# Fitting a nanobody to a mixed polar and hydrophobic surface

A patch of leucine and isoleucine bordered by charged and amide side chains poses a double problem. A binder has to shield the hydrocarbon from water while offering partners to any polar groups it buries. The UPF0235 protein DMENIID0002_01370 presents such a surface, largely on its beta strands, and here a series of nanobody variants is ranked against it. All structures and binding effects below are computed predictions, and none is a laboratory measurement.

Target sequence: MQYMSKIFNYNPNKKLAIIALKVKANAKTNKIGEFVIINNQYHLKLSIKAVPKDGKANDAIVNFLSKEWKICKNNFEIILGHTNILKLLAIKNIELDYLNLHLKHYIHKIEV

Starting nanobody: QWQLVESGGGLVQAGGSLRLSCTASGFTLRGHNAGWYRQTAGNEREWVAFILRDGWPFYADSVKGRFTISRDNAKNTVYLQMNSLKPEDTAVYYCAAKPLGSSSSGSDKVYWGQGTPVTVSS

Computed backbone of the complex, before any changes:
């Protein structure tokens, strides 16, 4: 799907996805929000109860998404995070159709 | 102490090419994810390209087909080959590296270079 290919990166030969995140740590609840555009790049908004120190937010992100998307924790990696707010998430060994099944729920409010 | 040093920036005409280099000292890049970011004044850094420790590259949509990231483990260096440059590519380009840990429980420590300016004139 052309629209989804502009929202995140997927390498079908590696079965590897890269999703940019905008993370609100120290939130009252864990929540997956909607995709937003920051610096012409799509980011999935995410609220995480964990505090943003000593890697706790990154661990909480992985634990939460693993549970929500039913993807093994070992398939996730926070590969870069230049701030506590803006991060890059890698998902290994993932079929595109499976990932799209979950992500389509977060794009219905995006203006095209 | 871990250090990243970028080079290869400069002024180039639209349609031209530049090759950025990032050399690590104090650690071996082979064990690390590495990438390139860029920043224009008043904006957050945006990722451009990265290369996983196993050598697999990924690119931002805006640079696919024009930019190529690669690494040379013998020279402890990551490269960004930038072809078909556009004025929109004008930015300060930063090299970054993050060790792959068993968890993200270490600090969110990302090692950054000091940046190399790239200006693309029309």
């Amino acid at each position: 799907m052309q629209y989804m290919s502009k929202i995140f990166n997927y390498n079908p030969n590696k079965k590897l996805a890269i999703i940019a995140l905008k993370v609100k740590a120290n939130a009252k609840t864990n929540k997956i929000g909607e995709f937003v555009i920051i610096n012409n790049q799509y980011h999935l908004k995410l609220s995480i109860k964990a505090v943003p120190k000593d890697g706790k937010a990154n661990d909480a992100i992985v634990n939460f998404l693993s549970k929500e998307w039913k993807i093994c924790k070992n398939n996730f990696e926070i590969i870069l995070g230049h701030t506590n707010i803006l991060k890059l998430l890698a998902i290994k060994n993932i079929e595109l159709d499976y990932l799209n099944l979950h992500l389509k729920h977060y794009i219905h409010k995006i203006e095209v | 102490q871990w250090q990243l040093v970028e080079s290869g920036g400069g002024l180039v005409q639209a349609g031209g090419s530049l090759r950025l280099s990032c050399t690590a000292s104090g650690f071996t890049l082979r064990g690390h994810n590495a990438g390139w970011y860029r920043q224009t004044a008043g904006n957050e850094r945006e990722w451009v390209a990265f290369i996983l420790r196993d050598g697999w590259p990924f690119y931002a949509d805006s640079v696919k087909g024009r930019f190529t990231i690669s690494r040379d483990n013998a020279k402890n260096t990551v490269y960004l080959q930038m072809n078909s440059l556009k004025p929109e590519d004008t930015a300060v380009y930063y090299c970054a590296a993050k060790p792959l840990g068993s968890s993200s429980s270490g600090s969110d420590k990302v090692y950054w270079g000091q940046g190399t300016p790239v200006t693309v004139s029309s």

Residues are numbered sequentially along each chain, not by an antibody scheme. Initially, the binder's second recognition loop, CDR2, covers target Leu16, Ile18 and Ile79, while binder Asp54 forms a salt bridge with target Lys14. Each round makes one change to the current lead and is judged against it.

## Round 1: phenylalanine in place of Trp56

Engineered into the current lead, this change preserves predicted binding. The CDR2 tryptophan rests against target Lys14. Phenylalanine does too and also reaches target Asn11, while nearby contacts shift both ways. The smaller ring seems an even trade, and Trp56 stays.

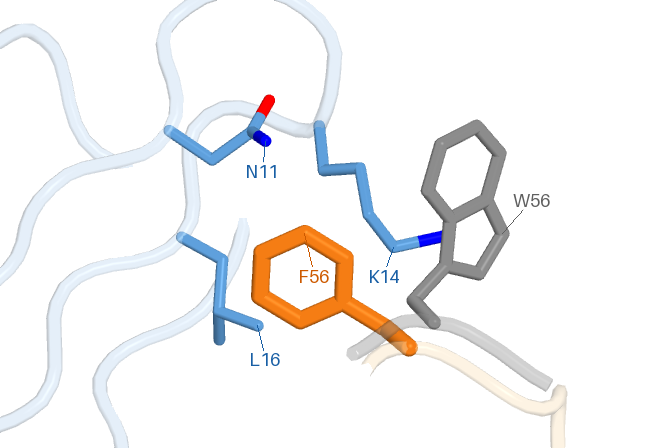
Phenylalanine (orange) in place of Trp56 (gray), with target Asn11, Lys14 and Leu16 in blue. These views use one predicted model apiece and draw its polar contacts as dashes; the text goes by what most predictions agree on, which may be fewer bonds.

## Round 2: leucine in place of Phe58

Leucine here makes the nanobody bind worse in the model. Phe58, in CDR2, spans target Asn9, Asn11, Leu16 and Ile18. The variant cannot be placed reliably, so its contacts are unknown, but a broad, flat ring probably covers these strands better than a branched chain. Phe58 is kept.

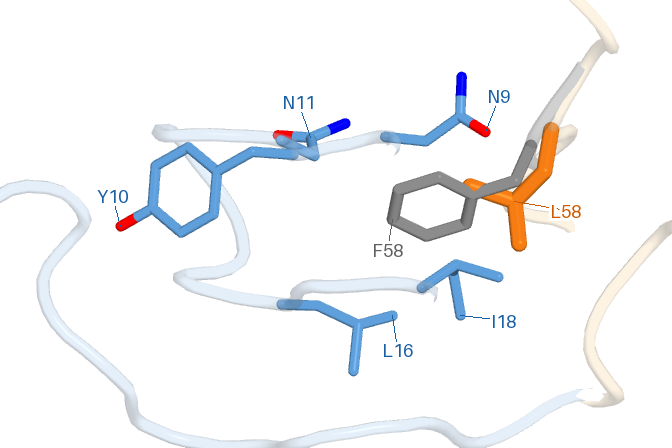
Leucine in place of Phe58, with target Asn9, Asn11, Leu16 and Ile18.

## Round 3: histidine in place of Leu100

This variant is expected to keep the affinity of the current lead. Leu100, in CDR3, has no lasting partner, whereas histidine hydrogen-bonds to target Glu77. Binder Trp47 and Lys64 meanwhile lose contact with target Asn9, which may cancel the benefit. The change is not adopted.

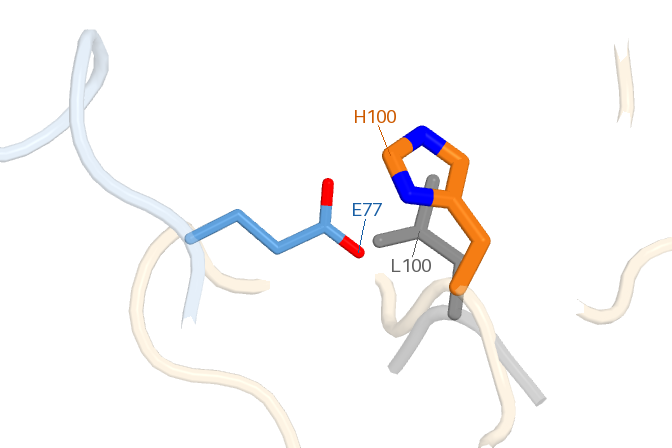
Histidine in place of Leu100, with target Glu77.

## Round 4: leucine in place of Phe50

With leucine here, the binder far outperforms the current lead in predicted binding. Phe50, in CDR2, lies against target Ile18 and Ile79, and leucine retains only Ile79.

Elsewhere, binder Tyr37 trades its contact with target Leu80 for a hydrogen bond to the backbone of target Gly81. Binder Glu46 meets target Gln41 and binder Lys98 meets target Ile78, although binder Lys64 loses its bond to target Asn9. The smaller side chain may let the surrounding interface settle more favorably. This variant becomes the current lead.

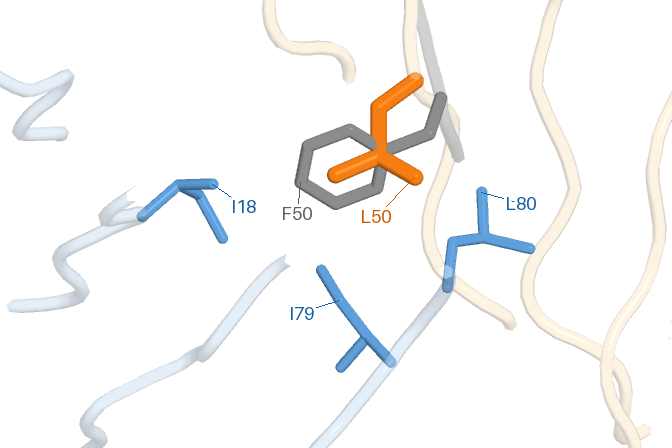
Leucine in place of Phe50, with target Ile18, Ile79 and Leu80.

## Round 5: glutamate in place of Leu50

The prediction for glutamate is sharply reduced binding. Leu50 sits against target Ile79, and no dependable arrangement emerges for its replacement. Moving a carboxylate from water into hydrocarbon surroundings is costly, which is the likely trouble. Leu50 stays.

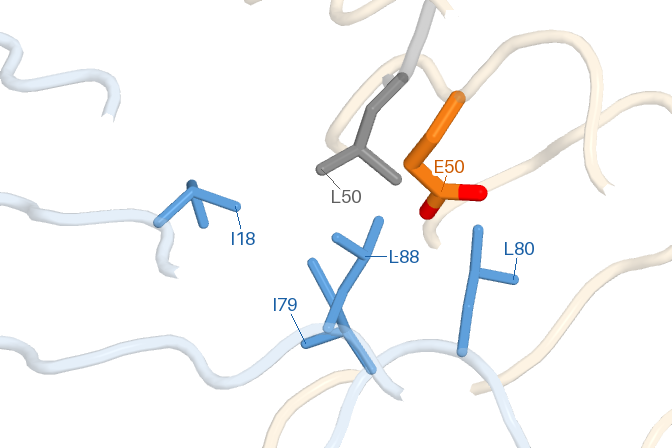
Glutamate in place of Leu50, with target Ile18, Ile79, Leu80 and Leu88.

## Round 6: isoleucine in place of Gly35

What this change does to modelled binding is weaken it. Gly35, in CDR1, only grazes target Leu80, and isoleucine merely brushes target Ile79. Some contacts appear elsewhere, but the hydrogen bonds from binder Asn33 to target Glu77 and from binder Tyr37 to target Gly81 disappear. The added bulk seems to disturb its neighbors, so glycine remains.

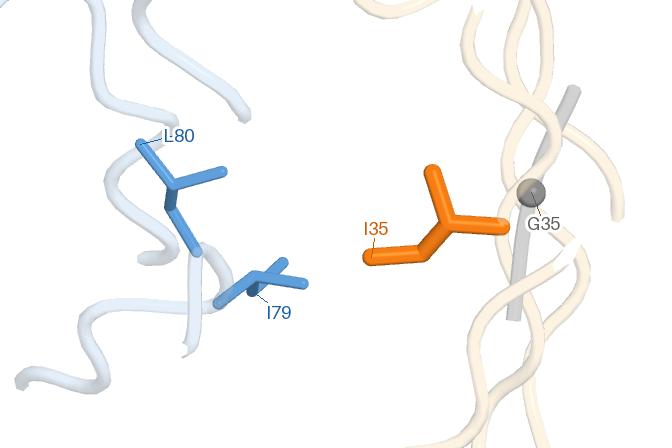
Isoleucine in place of Gly35, with target Ile79 and Leu80.

## Round 7: histidine in place of Asp108

Built into the current lead, histidine greatly loosens predicted binding. Asp108, in CDR3, hydrogen-bonds to target Asn58 and the backbone of target Gly55. Histidine finds no stable partner, and binder Tyr37 and Lys98 also lose their bonds to the target backbone. The ring probably cannot reproduce the geometry of the short aspartate, which is retained.

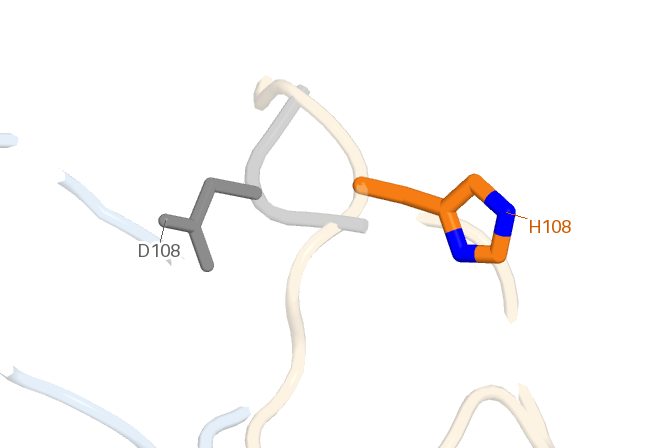
Histidine in place of Asp108, with the old binder laid onto the new pose and no target residue near enough to draw.

## Round 8: glycine in place of Ser103

With glycine here, the nanobody binds no differently in the model. Ser103, in CDR3, skims target Asp59 and Val62, while glycine keeps a faint contact with Asp59 alone. The hydroxyl appears to contribute little, and the current lead is unchanged.

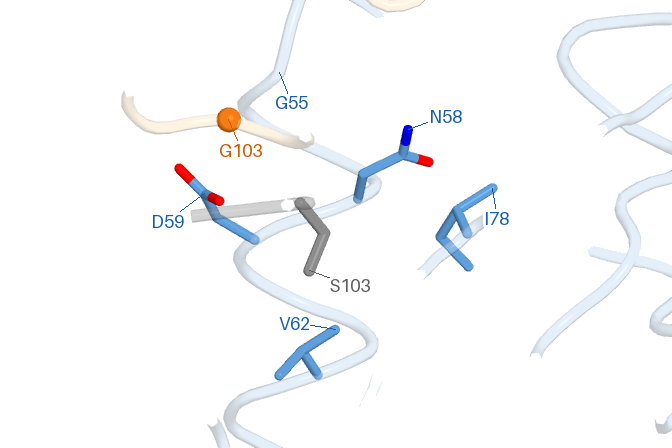
Glycine in place of Ser103, with target Asn58, Asp59 and Val62.

## Round 9: asparagine in place of Ser104

This variant is predicted to hold about the same affinity. Ser104, also in CDR3, lightly touches target Asp59, whereas asparagine leans on target Val62. A new contact at the margin need not improve a design, and Ser104 stays.

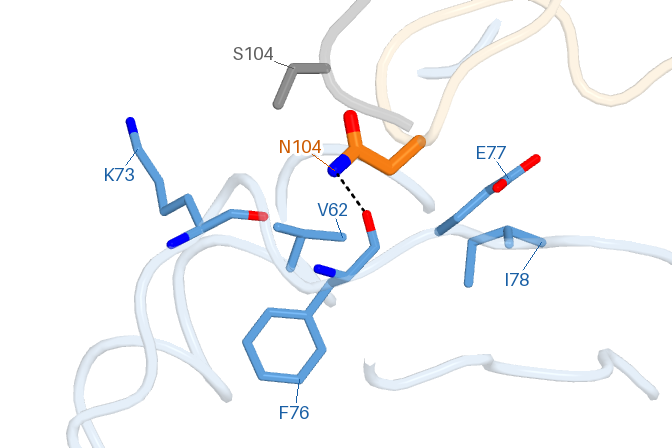
Asparagine in place of Ser104, with the old binder laid onto the new pose beside target Val62, Phe76 and Ile78.

## Round 10: valine in place of Leu52

Carrying valine, the binder falls far short of the current lead in computed binding. Leu52, in CDR2, presses against target Ile79. Valine, one carbon shorter, scarcely reaches target Leu16 and Ile79, and binder Lys98 loses its packing against target Ile78. This position seems to need reach as well as hydrophobicity, so leucine is kept.

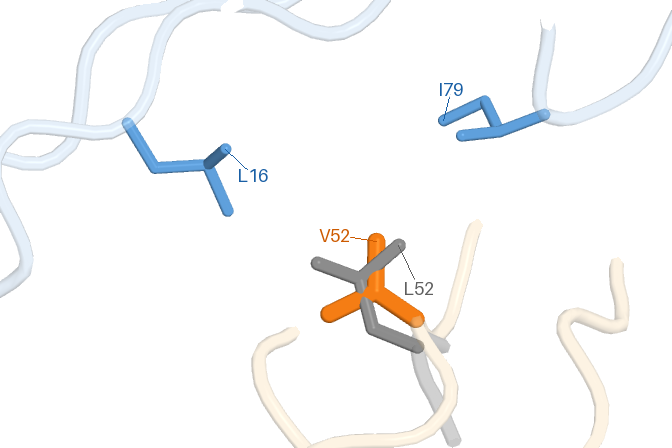
Valine in place of Leu52, with target Leu16 and Ile79.

## Round 11: isoleucine in place of Lys98

The predicted call for isoleucine is much reduced binding. Lys98, in CDR3, lies along target Ile78, Ile79 and Leu80 and hydrogen-bonds to the backbone of that Ile78. The variant's placement is too uncertain to interpret. Lysine plausibly suits this strand because it combines a long, flexible hydrocarbon stem with a polar tip, and isoleucine has neither. Lys98 stays.

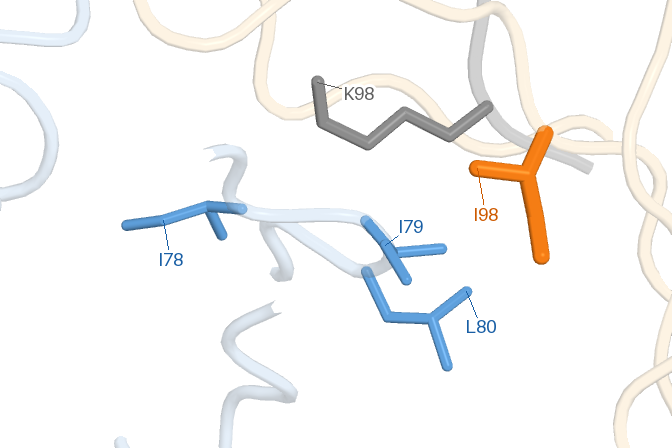
Isoleucine in place of Lys98, with target Ile78, Ile79 and Leu80.

## Round 12: glutamine in place of Asp108

The effect of glutamine on predicted binding is to weaken it severely. Aspartate's hydrogen bonds to target Gly55 and Asn58 vanish, and glutamine makes no persistent contact. Binder Val110 takes over from Lys98 against target Leu80, and binder Glu46 leaves target Gln41. Either the extra length or the missing charge could be responsible, and this round cannot separate them. Asp108 remains.

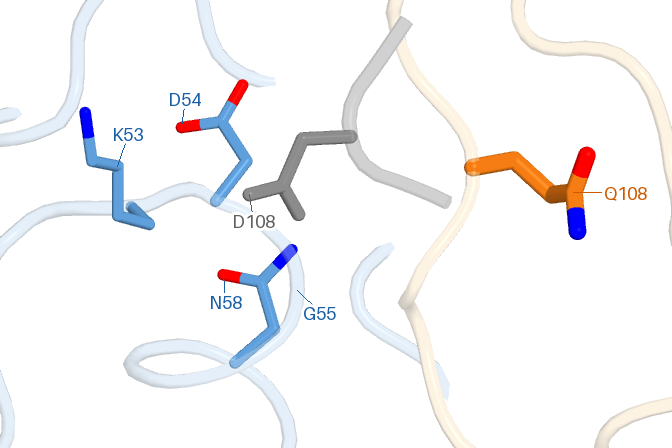
Glutamine in place of Asp108, with target Lys53, Asp54, Gly55 and Asn58.

## Round 13: serine in place of Trp56

Introduced into the current lead, serine tightens modelled binding. Tryptophan lies against target Asn11 and Lys14, whereas serine hydrogen-bonds to that lysine. Binder Leu50 also shifts from target Ile79 to Leu88.

Since phenylalanine made little difference here, a reasonable inference is that this lysine, on a target loop, is better served by a small polar partner than by either ring. Ser56 joins Leu50 in the current lead.

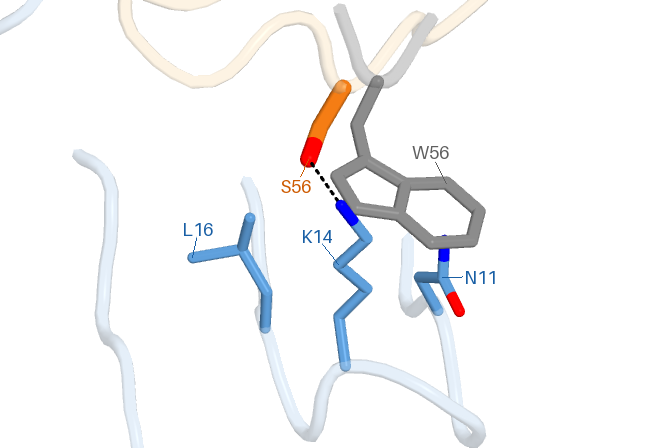
Serine in place of Trp56, with target Asn11, Lys14 and Leu16.

## Round 14: phenylalanine in place of Leu50

Restoring phenylalanine makes the nanobody bind far worse in the model. Leucine contacts target Leu88, while the ring meets target Ile79 and Leu80, and binder Glu44 loses its hydrogen bond to target His82. In agreement with round 4, the ring finds hydrophobic partners but seems to compromise the wider fit. Leu50 is kept.

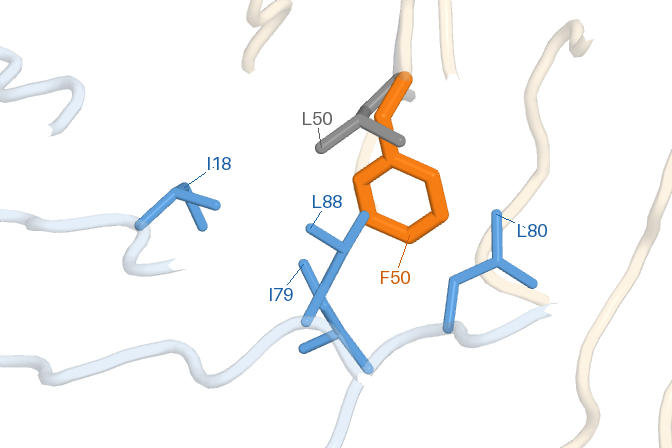
Phenylalanine in place of Leu50, with target Ile18, Ile79, Leu80 and Leu88.

## Round 15: asparagine in place of Asp108

This variant is expected to match the affinity of the current lead. At this stage Asp108 hydrogen-bonds to target Asn58, and asparagine does the same.

Asparagine is neutral like glutamine but nearly the shape of aspartate. Taken with the histidine and glutamine results on the earlier lead, this suggests that length and hydrogen-bond geometry matter more than charge. Aspartate is carried forward.

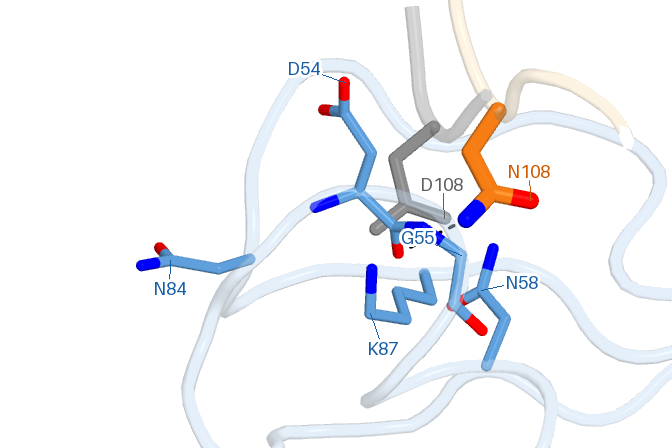
Asparagine in place of Asp108, with target Asp54, Gly55 and Asn58.

## Round 16: isoleucine in place of Asn33

With isoleucine here, the binder badly underperforms the current lead in predicted binding. Asn33, in CDR1, hydrogen-bonds to target Glu77 and rests on target Ile79. Isoleucine contacts target Ile79 and Leu80, but its side chain cannot hydrogen-bond. Binder Lys98 also loses target Leu80, and binder Asp108 loses target Asn58. Extra hydrophobic contact apparently cannot repay these losses, and Asn33 stays.

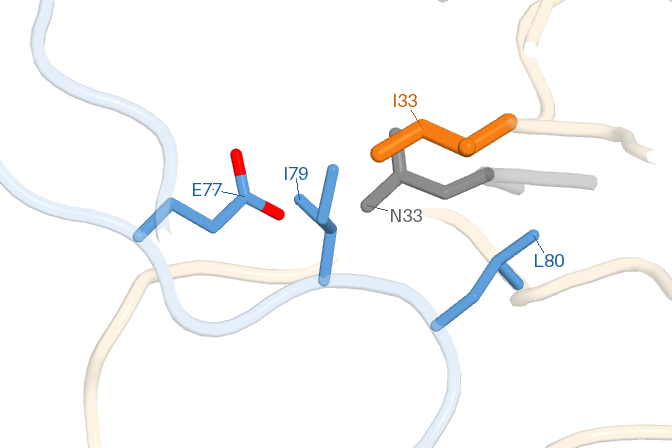
Isoleucine in place of Asn33, with target Glu77, Ile79 and Leu80.

## Round 17: glycine in place of Leu100

The prediction for glycine is enhanced binding. Leu100 has no consistent contact, and glycine itself only brushes target Glu77. Its neighbor, binder Gly101, now makes a backbone hydrogen bond to that glutamate.

Glycine allows backbone angles that other residues disfavor, which may let CDR3 turn toward the target. Histidine reached the same glutamate without benefit in the starting design, so how the loop sits may matter as much as the bond. Gly100 is adopted.

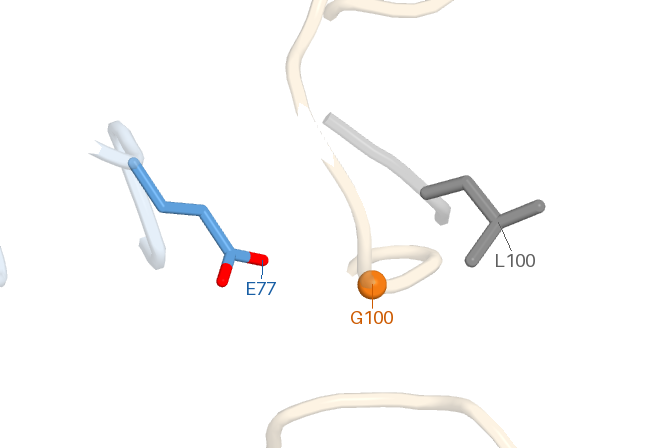
Glycine in place of Leu100, with target Glu77.

## The resulting design

The best design overall has leucine in place of Phe50, serine in place of Trp56 and glycine in place of Leu100. It ranks far above the start in predicted binding, and its interface is modelled with confidence.

Final nanobody: QWQLVESGGGLVQAGGSLRLSCTASGFTLRGHNAGWYRQTAGNEREWVALILRDGSPFYADSVKGRFTISRDNAKNTVYLQMNSLKPEDTAVYYCAAKPGGSSSSGSDKVYWGQGTPVTVSS

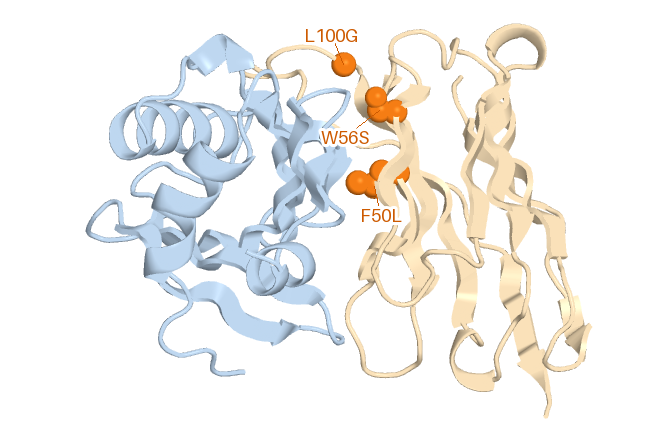
The final complex, with the target pale blue, the binder pale orange and the side chains that differ from the start as orange spheres.

## What this target wants from a binder

Over the hydrophobic strands, the predictions favor side chains of carefully matched size. Binder Phe58 supplies a ring over target Leu16 and Ile18, binder Leu52 reaches target Ile79, and binder Leu50 meets target Leu88. Binder Lys98 combines packing with a hydrogen bond to the target backbone. The binder's framework adds contacts, including those of Tyr37, Glu44, Trp47 and Trp112, though these positions are untested.

Around that center, the predictions favor short polar groups: binder Asn33 for target Glu77, binder Ser56 for target Lys14, and aspartate or asparagine at binder position 108 for target Asn58. Glycine is preferred at binder position 100, while positions 103 and 104 tolerate the changes tried.

In the binder, the models argue against an aromatic ring or a negative charge at 50, bulk at 35, smaller hydrophobic residues at 52 and 58, and longer side chains at 108. They also disfavor isoleucine at 33 and 98, where a residue that both packs and hydrogen-bonds appears to suit this surface better.